Mutating a minibinder against a Spirosoma response regulator

The target is a response regulator from Spirosoma, possibly a single domain of it.

Target sequence: METYVVNRSIVILVIENNPDQQLLIGYSLRTSIPQAKLNFATTANEALRYLYECSAGQLPCPKLILLNTHPSQGESGWQLLKELRTRYPRLPVLVLSAQHDPDFIRQSYEFGANSFIVKPQNLEGWELQFKRLAIYWLGVVTLPPAY

Starting minibinder: QTIDEAKVEVDKIERDFKEGKDPDKVLRAAIQQRAFARAPLRTANPEEARRLHALNRILRPIAIALEAIIERLNQ

A model of the two together, with the target as the first chain:
């Protein structure tokens, strides 16, 4: 069998409403984790509907969620995080934001984030962050270099 | 990066796309130019803002088309 199909797909749900950010995140994830399949949701309702359908067996369930948040969203940004943690406690939610304020980061963990990723300033930074994500959260690489 | 330098880079990206050059390299250049190198629109005068918006309107469909092509090739 010259080509083997790895039948296991790793689904990542990305909650991001900005289409330029979706292109950036999509490019960076596919470059860093080529076996991942990405699904985008632009709203909380769209994300929750997708998760309901996957738990009912109608769609593949994601292995993790990337949730974009910004302080300008106020409490509504955290409401989705709380609901995800309540309804899907075994599904990791990684918060993704340009904000670096320690109080904002602490709030994300108080509302149930499993990790917080500060948006990098260049493509190399995005690729490195997503390779680290793959190792830690998805188990995609068995041994890092230099170990 | 100045607006004139951005225009030169966008023109190169558009030419490379139309000529069917290496789609991954063209996509990377388009994302880099669009996401990280454009001048801030908030401080631009109206003519500068029109030029910046025109450059972004060129790049977005190129990036979408190449992303779809590359995704299909990689399965």
């Amino acid at each position: 069998m010259e080509t083997y199909v790895v039948n296991r797909s790793i689904v990542i749900l990305v909650i991001e409403n900005n289409p330029d950010q979706q292109l950036l995140i999509g490019y960076s994830l596919r470059t860093s984790i080529p076996q991942a399949k990405l699904n985008f949701a632009t709203t909380a309702n769209e994300a929750l509907r997708y998760l309901y359908e996957c738990s009912a067996g109608q769609l593949p369930c994601p292995k993790l969620i990337l949730l974009n948040t910004h302080p300008s969203q106020g409490e509504s940004g955290w409401q989705l995080l709380k609901e995800l943690r309540t309804r899907y406690p075994r599904l990791p939610v990684l918060v993704l934001s340009a904000q670096h304020d320690p109080d904002f980061i602490r709030q994300s963990y108080e509302f149930g984030a499993n990790s917080f990723i500060v948006k990098p300033q260049n493509l190399e930074g995005w690729e490195l962050q997503f390779k680290r994500l793959a190792i830690y959260w998805l188990g995609v690489v068995t041994l890092p270099p230099a170990y | 990066q100045t607006i004139d330098e951005a225009k030169v880079e966008v023109d190169k990206i558009e030419r490379d796309f139309k000529e069917g050059k290496d789609p991954d390299k063209v996509l990377r250049a388009a994302i880099q130019q669009r996401a990280f190198a454009r001048a801030p629109l908030r401080t631009a005068n109206p003519e500068e803002a029109r030029r910046l918006h025109a450059l972004n309107r060129i790049l977005r469909p190129i990036a979408i088309a190449l992303e779809a092509i590359i995704e299909r090739l990689n399965q």

Everything said here about structures and binding comes from computational predictions, not from measurements.

1. I31L+R60L+E67P reduced predicted binding relative to the starting design, which served as the first reference. Neither had a reliably modelled position on the target, so there were no contacts to compare. The mutations changed a hydrophobic side chain in binder helix 2, removed a positive charge from helix 3 and replaced an acid in that helix with proline. Proline tends to disrupt helices, but its effect could not be separated from the others.

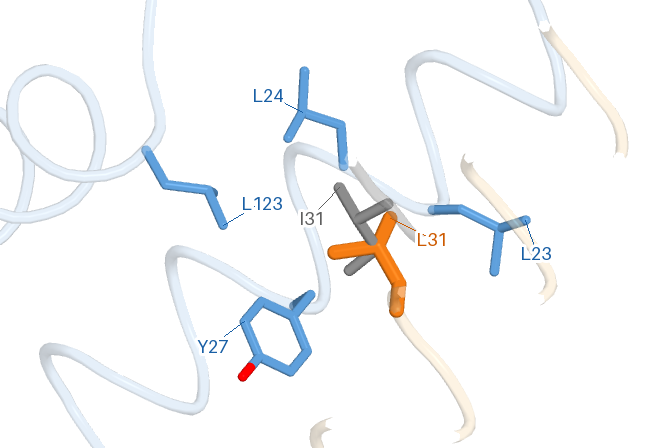
I31L with target L23, L24, Y27 and L123, showing the old side chain in gray, the new one in orange and the target's residues in blue. In every panel, a dashed line is a polar contact in that particular model; only those that persist from model to model count as bonds in the text.

2. A63E was computed to be unfavorable. It replaced a small, helix-friendly side chain in binder helix 3 with a longer, negatively charged one. The binding mode was uncertain both before and after, so no contact could account for the result.

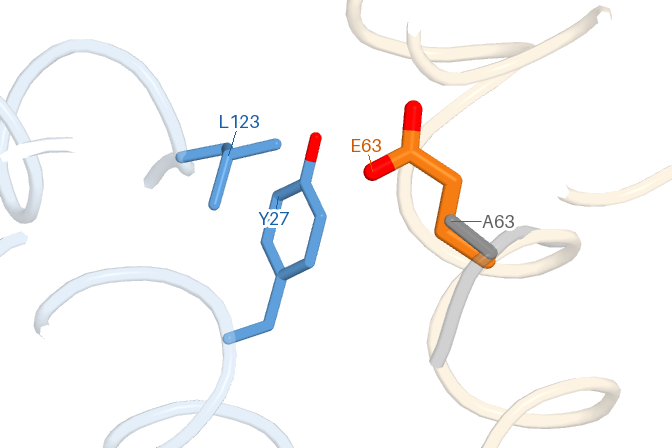
A63E with target Y27 and L123, the old binder superimposed on the new pose.

3. I31Y gave a predicted loss. A branched aliphatic residue in binder helix 2 became a bulky aromatic with a polar hydroxyl. The variant had no dependable placement, leaving it unclear whether size or polarity mattered.

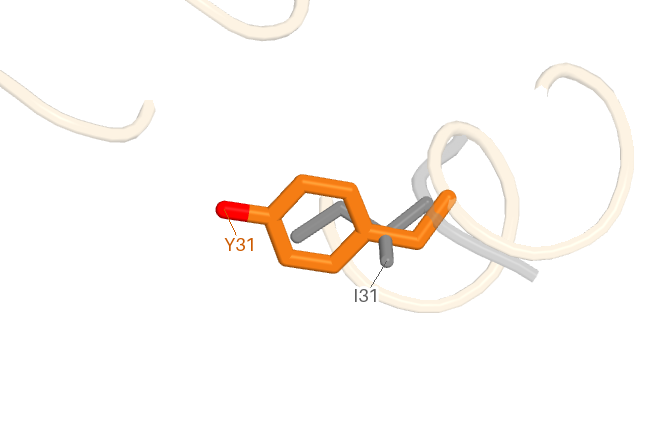
I31Y, with the old binder overlaid on the new pose and no target residue near enough to draw.

4. With F36Y, predicted binding was reduced. The mutation only added a hydroxyl to an aromatic ring in binder helix 2. Such a group is costly to bury without a hydrogen-bond partner, but the model was too uncertain to show whether that applied.

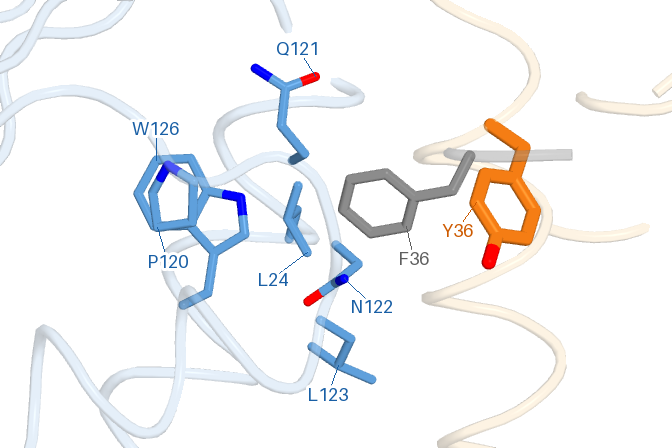
F36Y with target L24, P120, Q121, N122, L123 and W126.

5. L27P+R28Q+E67D came out as a predicted loss. Binder helix 2 received a proline and lost a positive charge, while an acidic side chain in helix 3 was shortened. Proline and aspartate both suit helices less well than the residues they replaced, which may have contributed. Without a trustworthy complex, the cause remained open.

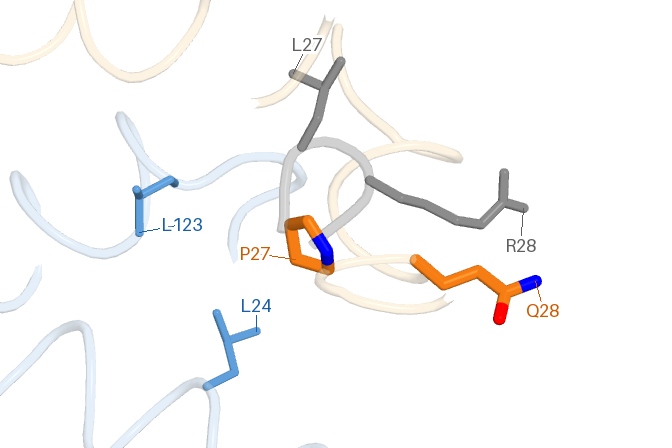
R28Q and L27P with target L24 and L123, the old binder aligned to the new pose.

6. R60N reduced predicted binding. A long, positively charged side chain in binder helix 3 gave way to a short, neutral amide. The binder again had no well-defined position, so the loss could not be tied to any particular interaction.

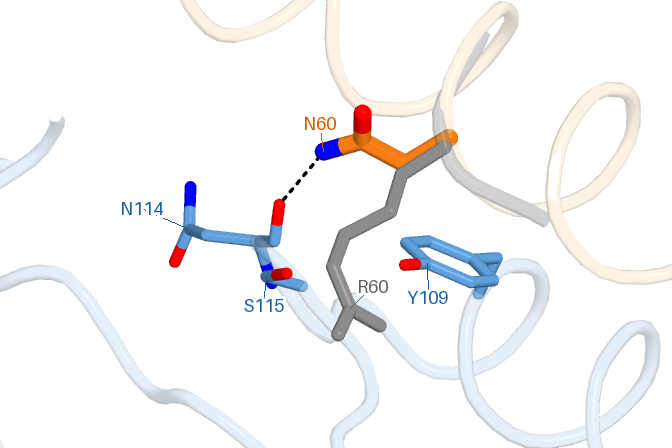
R60N with target Y109, N114 and S115, the old binder superimposed on the new pose.

7. I31L on its own was computed to be unfavorable. This isolated one mutation from variant 1 and showed that the other two were not needed for a predicted loss. Leucine and isoleucine differ mainly in where they branch, which may hint at a shape preference, though no reliable contacts supported that reading.

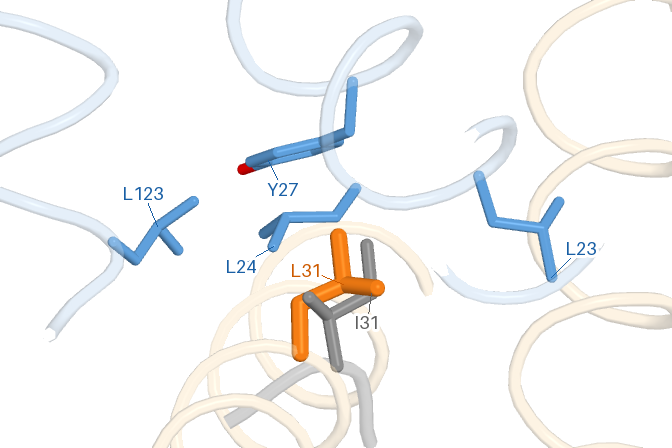
I31L with target L23, L24, Y27 and L123.

8. For D24T, the result was a predicted loss. Aspartate near the start of a helix, as here in binder helix 2, can interact favorably with the helix dipole, and threonine lacks that charge. This was only a possible explanation, since the complex remained unresolved. The starting design was still the reference.

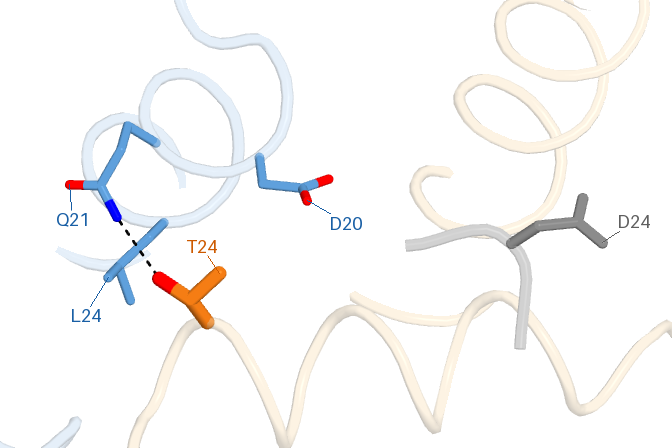
D24T with target D20, Q21 and L24, the old binder overlaid on the new pose.

9. R38L produced a large predicted gain. The binder now adopted a confidently modelled position, in which L38 of helix 2 rested against target D20. Arginine might seem the natural partner for an aspartate, but the neighboring binder R34 formed that salt bridge. A plausible inference is that position 38 needed a compact nonpolar side chain that let the helix sit close to the target. The variant became the reference.

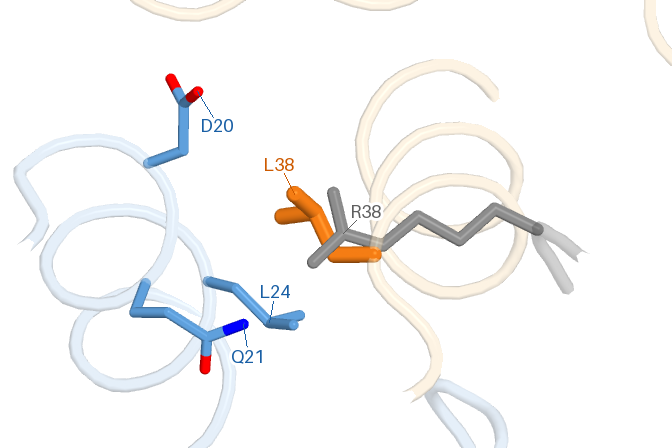
R38L with target D20, Q21 and L24, the old binder aligned to the new pose.

10. Q32E reduced predicted binding. In the reference, Q32 of binder helix 2 lay against target L123 and hydrogen-bonded to target E124. Glutamate kept the L123 contact but lost the hydrogen bond, and binder P40 also lost contact with target Q121. The two side chains are nearly the same shape, so the likely cause was chemical: an amide can donate a hydrogen bond to E124, whereas a carboxylate repels it. Q32 was retained.

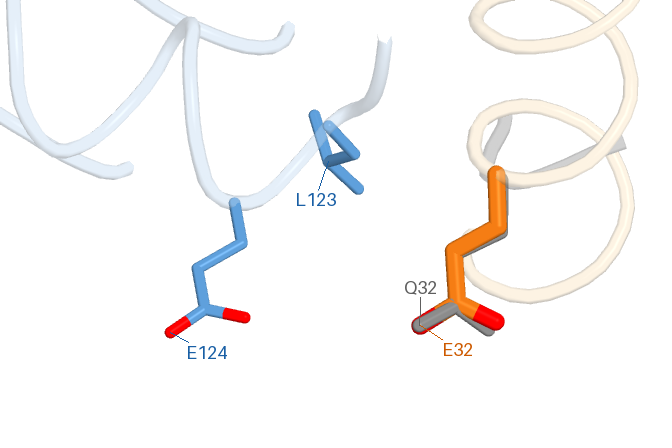
Q32E with target L123 and E124.

11. R34I caused a large predicted loss. R34, in binder helix 2, had both packed against target D20 and formed a salt bridge with it. With isoleucine, which has neither the reach nor the charge, the binder no longer had a credible position on the target. This suggested that the R34 interaction was an anchor for the interface, and the arginine stayed.

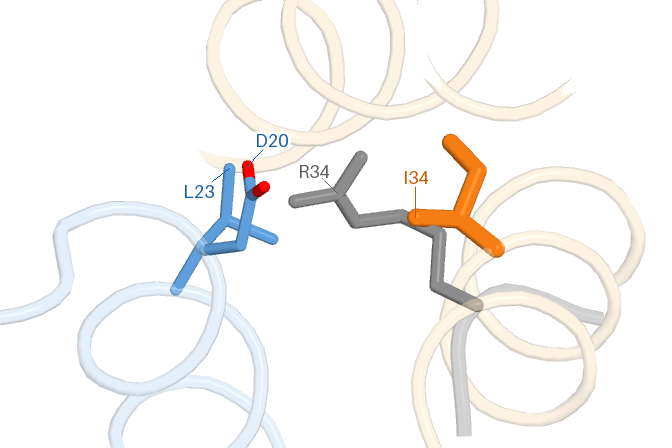
R34I with target D20 and L23, the variant superimposed on the earlier design's pose.

12. K25P was computed to be strongly unfavorable. Binder K25 had made no consistent contact with the target, yet the variant lost its well-defined binding mode. The effect was therefore probably indirect. Proline restricts the backbone and lacks an amide hydrogen, so it may have distorted the early part of helix 2, which presented the contacting residues. The lysine was kept.

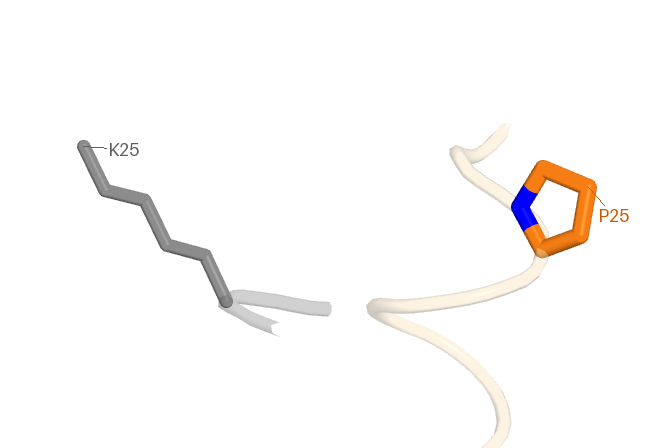
K25P, with the variant overlaid on the earlier design's pose and no target residue near enough to draw.

13. L27F left predicted binding essentially unchanged. L27 in binder helix 2 had leaned on target Y27, and the larger phenylalanine reached both Y27 and target L23. Elsewhere, binder R28 gained a hydrogen bond to target Y27, binder I31 met target L23, and binder R42 hydrogen-bonded to target Q121, while binder P40 lost its Q121 contact. The site apparently had room for a ring, but the added contacts brought no net predicted benefit. The reference kept leucine.

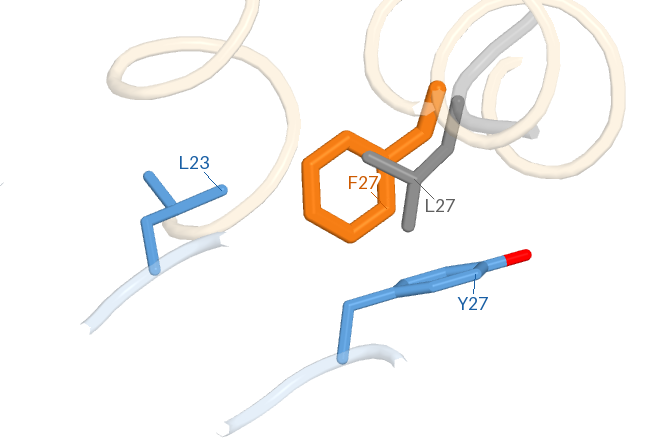
Binder L27F with target L23 and Y27.

14. P40K+I58M+E67I improved predicted binding, even though the mutated positions gave up contacts. P40 in binder helix 2 had touched target A98, K119 and Q121, whereas K40 had no lasting partner. In helix 3, position 58 stayed clear of the target as either residue, and E67 traded a salt bridge with target R30 for an isoleucine that only grazed target L23. Binder A63 also lost contact with L23. The new contacts were along helix 2, where binder I31 reached target L24, R34 reached L23 and L38 reached Q21. Removing the proline may have let this helix settle more closely, but no variant separated the three mutations. All three went into the new reference.

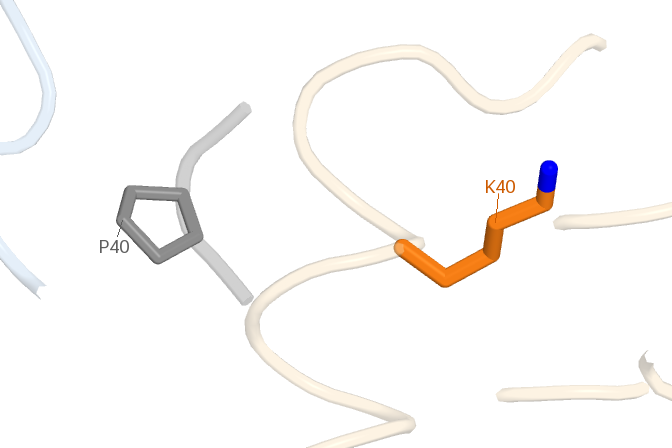
P40K, with the old binder aligned to the new pose and no target residue near enough to draw.

15. L27T led to a predicted loss. Threonine still touched target Y27, as binder L27 had, and binder E71 even gained a salt bridge with target R30, so the contacts alone did not explain the outcome. Threonine is smaller, more polar and less suited to a helix than leucine. Since phenylalanine had been tolerated, the position seemed to prefer a sizeable hydrophobic side chain against the tyrosine ring. L27 remained in place.

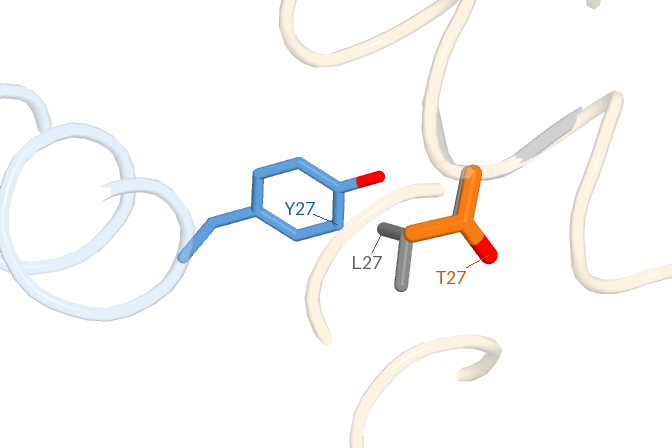
Binder L27T with target Y27.

16. N56L gave a predicted gain. Position 56, in binder helix 3, lay against target D20 both before and after the mutation, and binder R34 picked up a contact with target L24. Asparagine had shown no hydrogen bond to D20, so little polar interaction was apparently sacrificed. Leucine may have helped by stabilizing the helix and adding nonpolar packing around the D20 salt bridge. The mutation was carried forward.

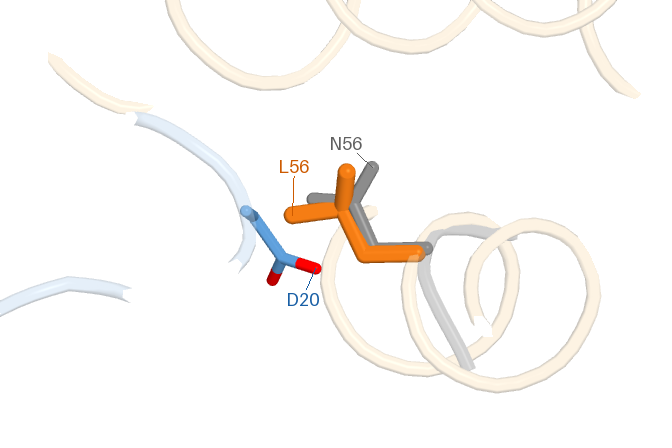
N56L with target D20.

The best design overall was variant 16, carrying R38L+P40K+N56L+I58M+E67I. It had a confidently modelled interface and a large predicted gain over the start.

Final sequence: QTIDEAKVEVDKIERDFKEGKDPDKVLRAAIQQRAFALAKLRTANPEEARRLHALLRMLRPIAIALIAIIERLNQ

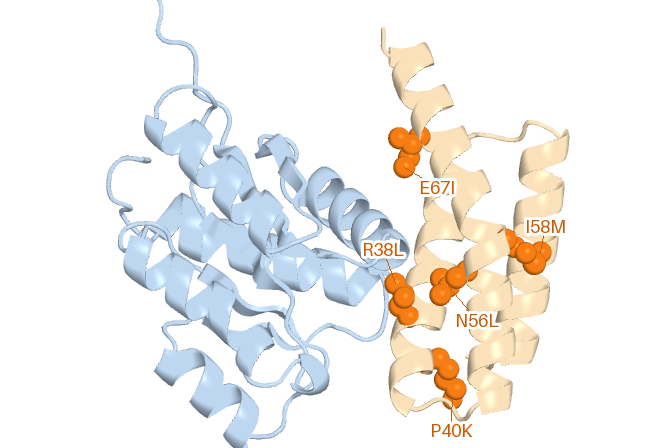
The whole final complex, with the target in pale blue, the binder in pale orange and the side chains that differ from the start as orange spheres.

The predictions favored a binder that laid helix 2 across the target's helical residues D20 to Y27 and L123 to E127, with support from helix 3. Around target D20, they favored positive charge alongside nonpolar packing. Binder R34 and R60 formed salt bridges with D20, while L38 and L56 packed against it, L38 also reaching target Q21 and L24. R34 and L38 had the strongest support from single mutations.

The middle of the site was matched by hydrophobic side chains. Binder I31 contacted target L24, Y27 and L123, the small A35 fitted against L24, N122 and L123, and I64 covered L23. Binder position 27 accepted leucine or phenylalanine against target Y27.

The edges called for positive charges and hydrogen-bond donors. Binder R28 paired with target E124 and E127, and Q32 hydrogen-bonded to E124. At the target's loops, binder A39 touched Q121, while R42 lay against A98 and K119 and hydrogen-bonded to the backbone of K119 and P120. The roles of R28, A35, A39, R42, R60 and I64 were read from the final model rather than tested individually in it.

The predictions argued against an acid at binder position 32, a short nonpolar replacement for R34, arginine at 38, threonine at 27 and proline at 25. They also disfavored leucine or tyrosine at 31 and asparagine at 60, though those were tried only while the binding mode was uncertain.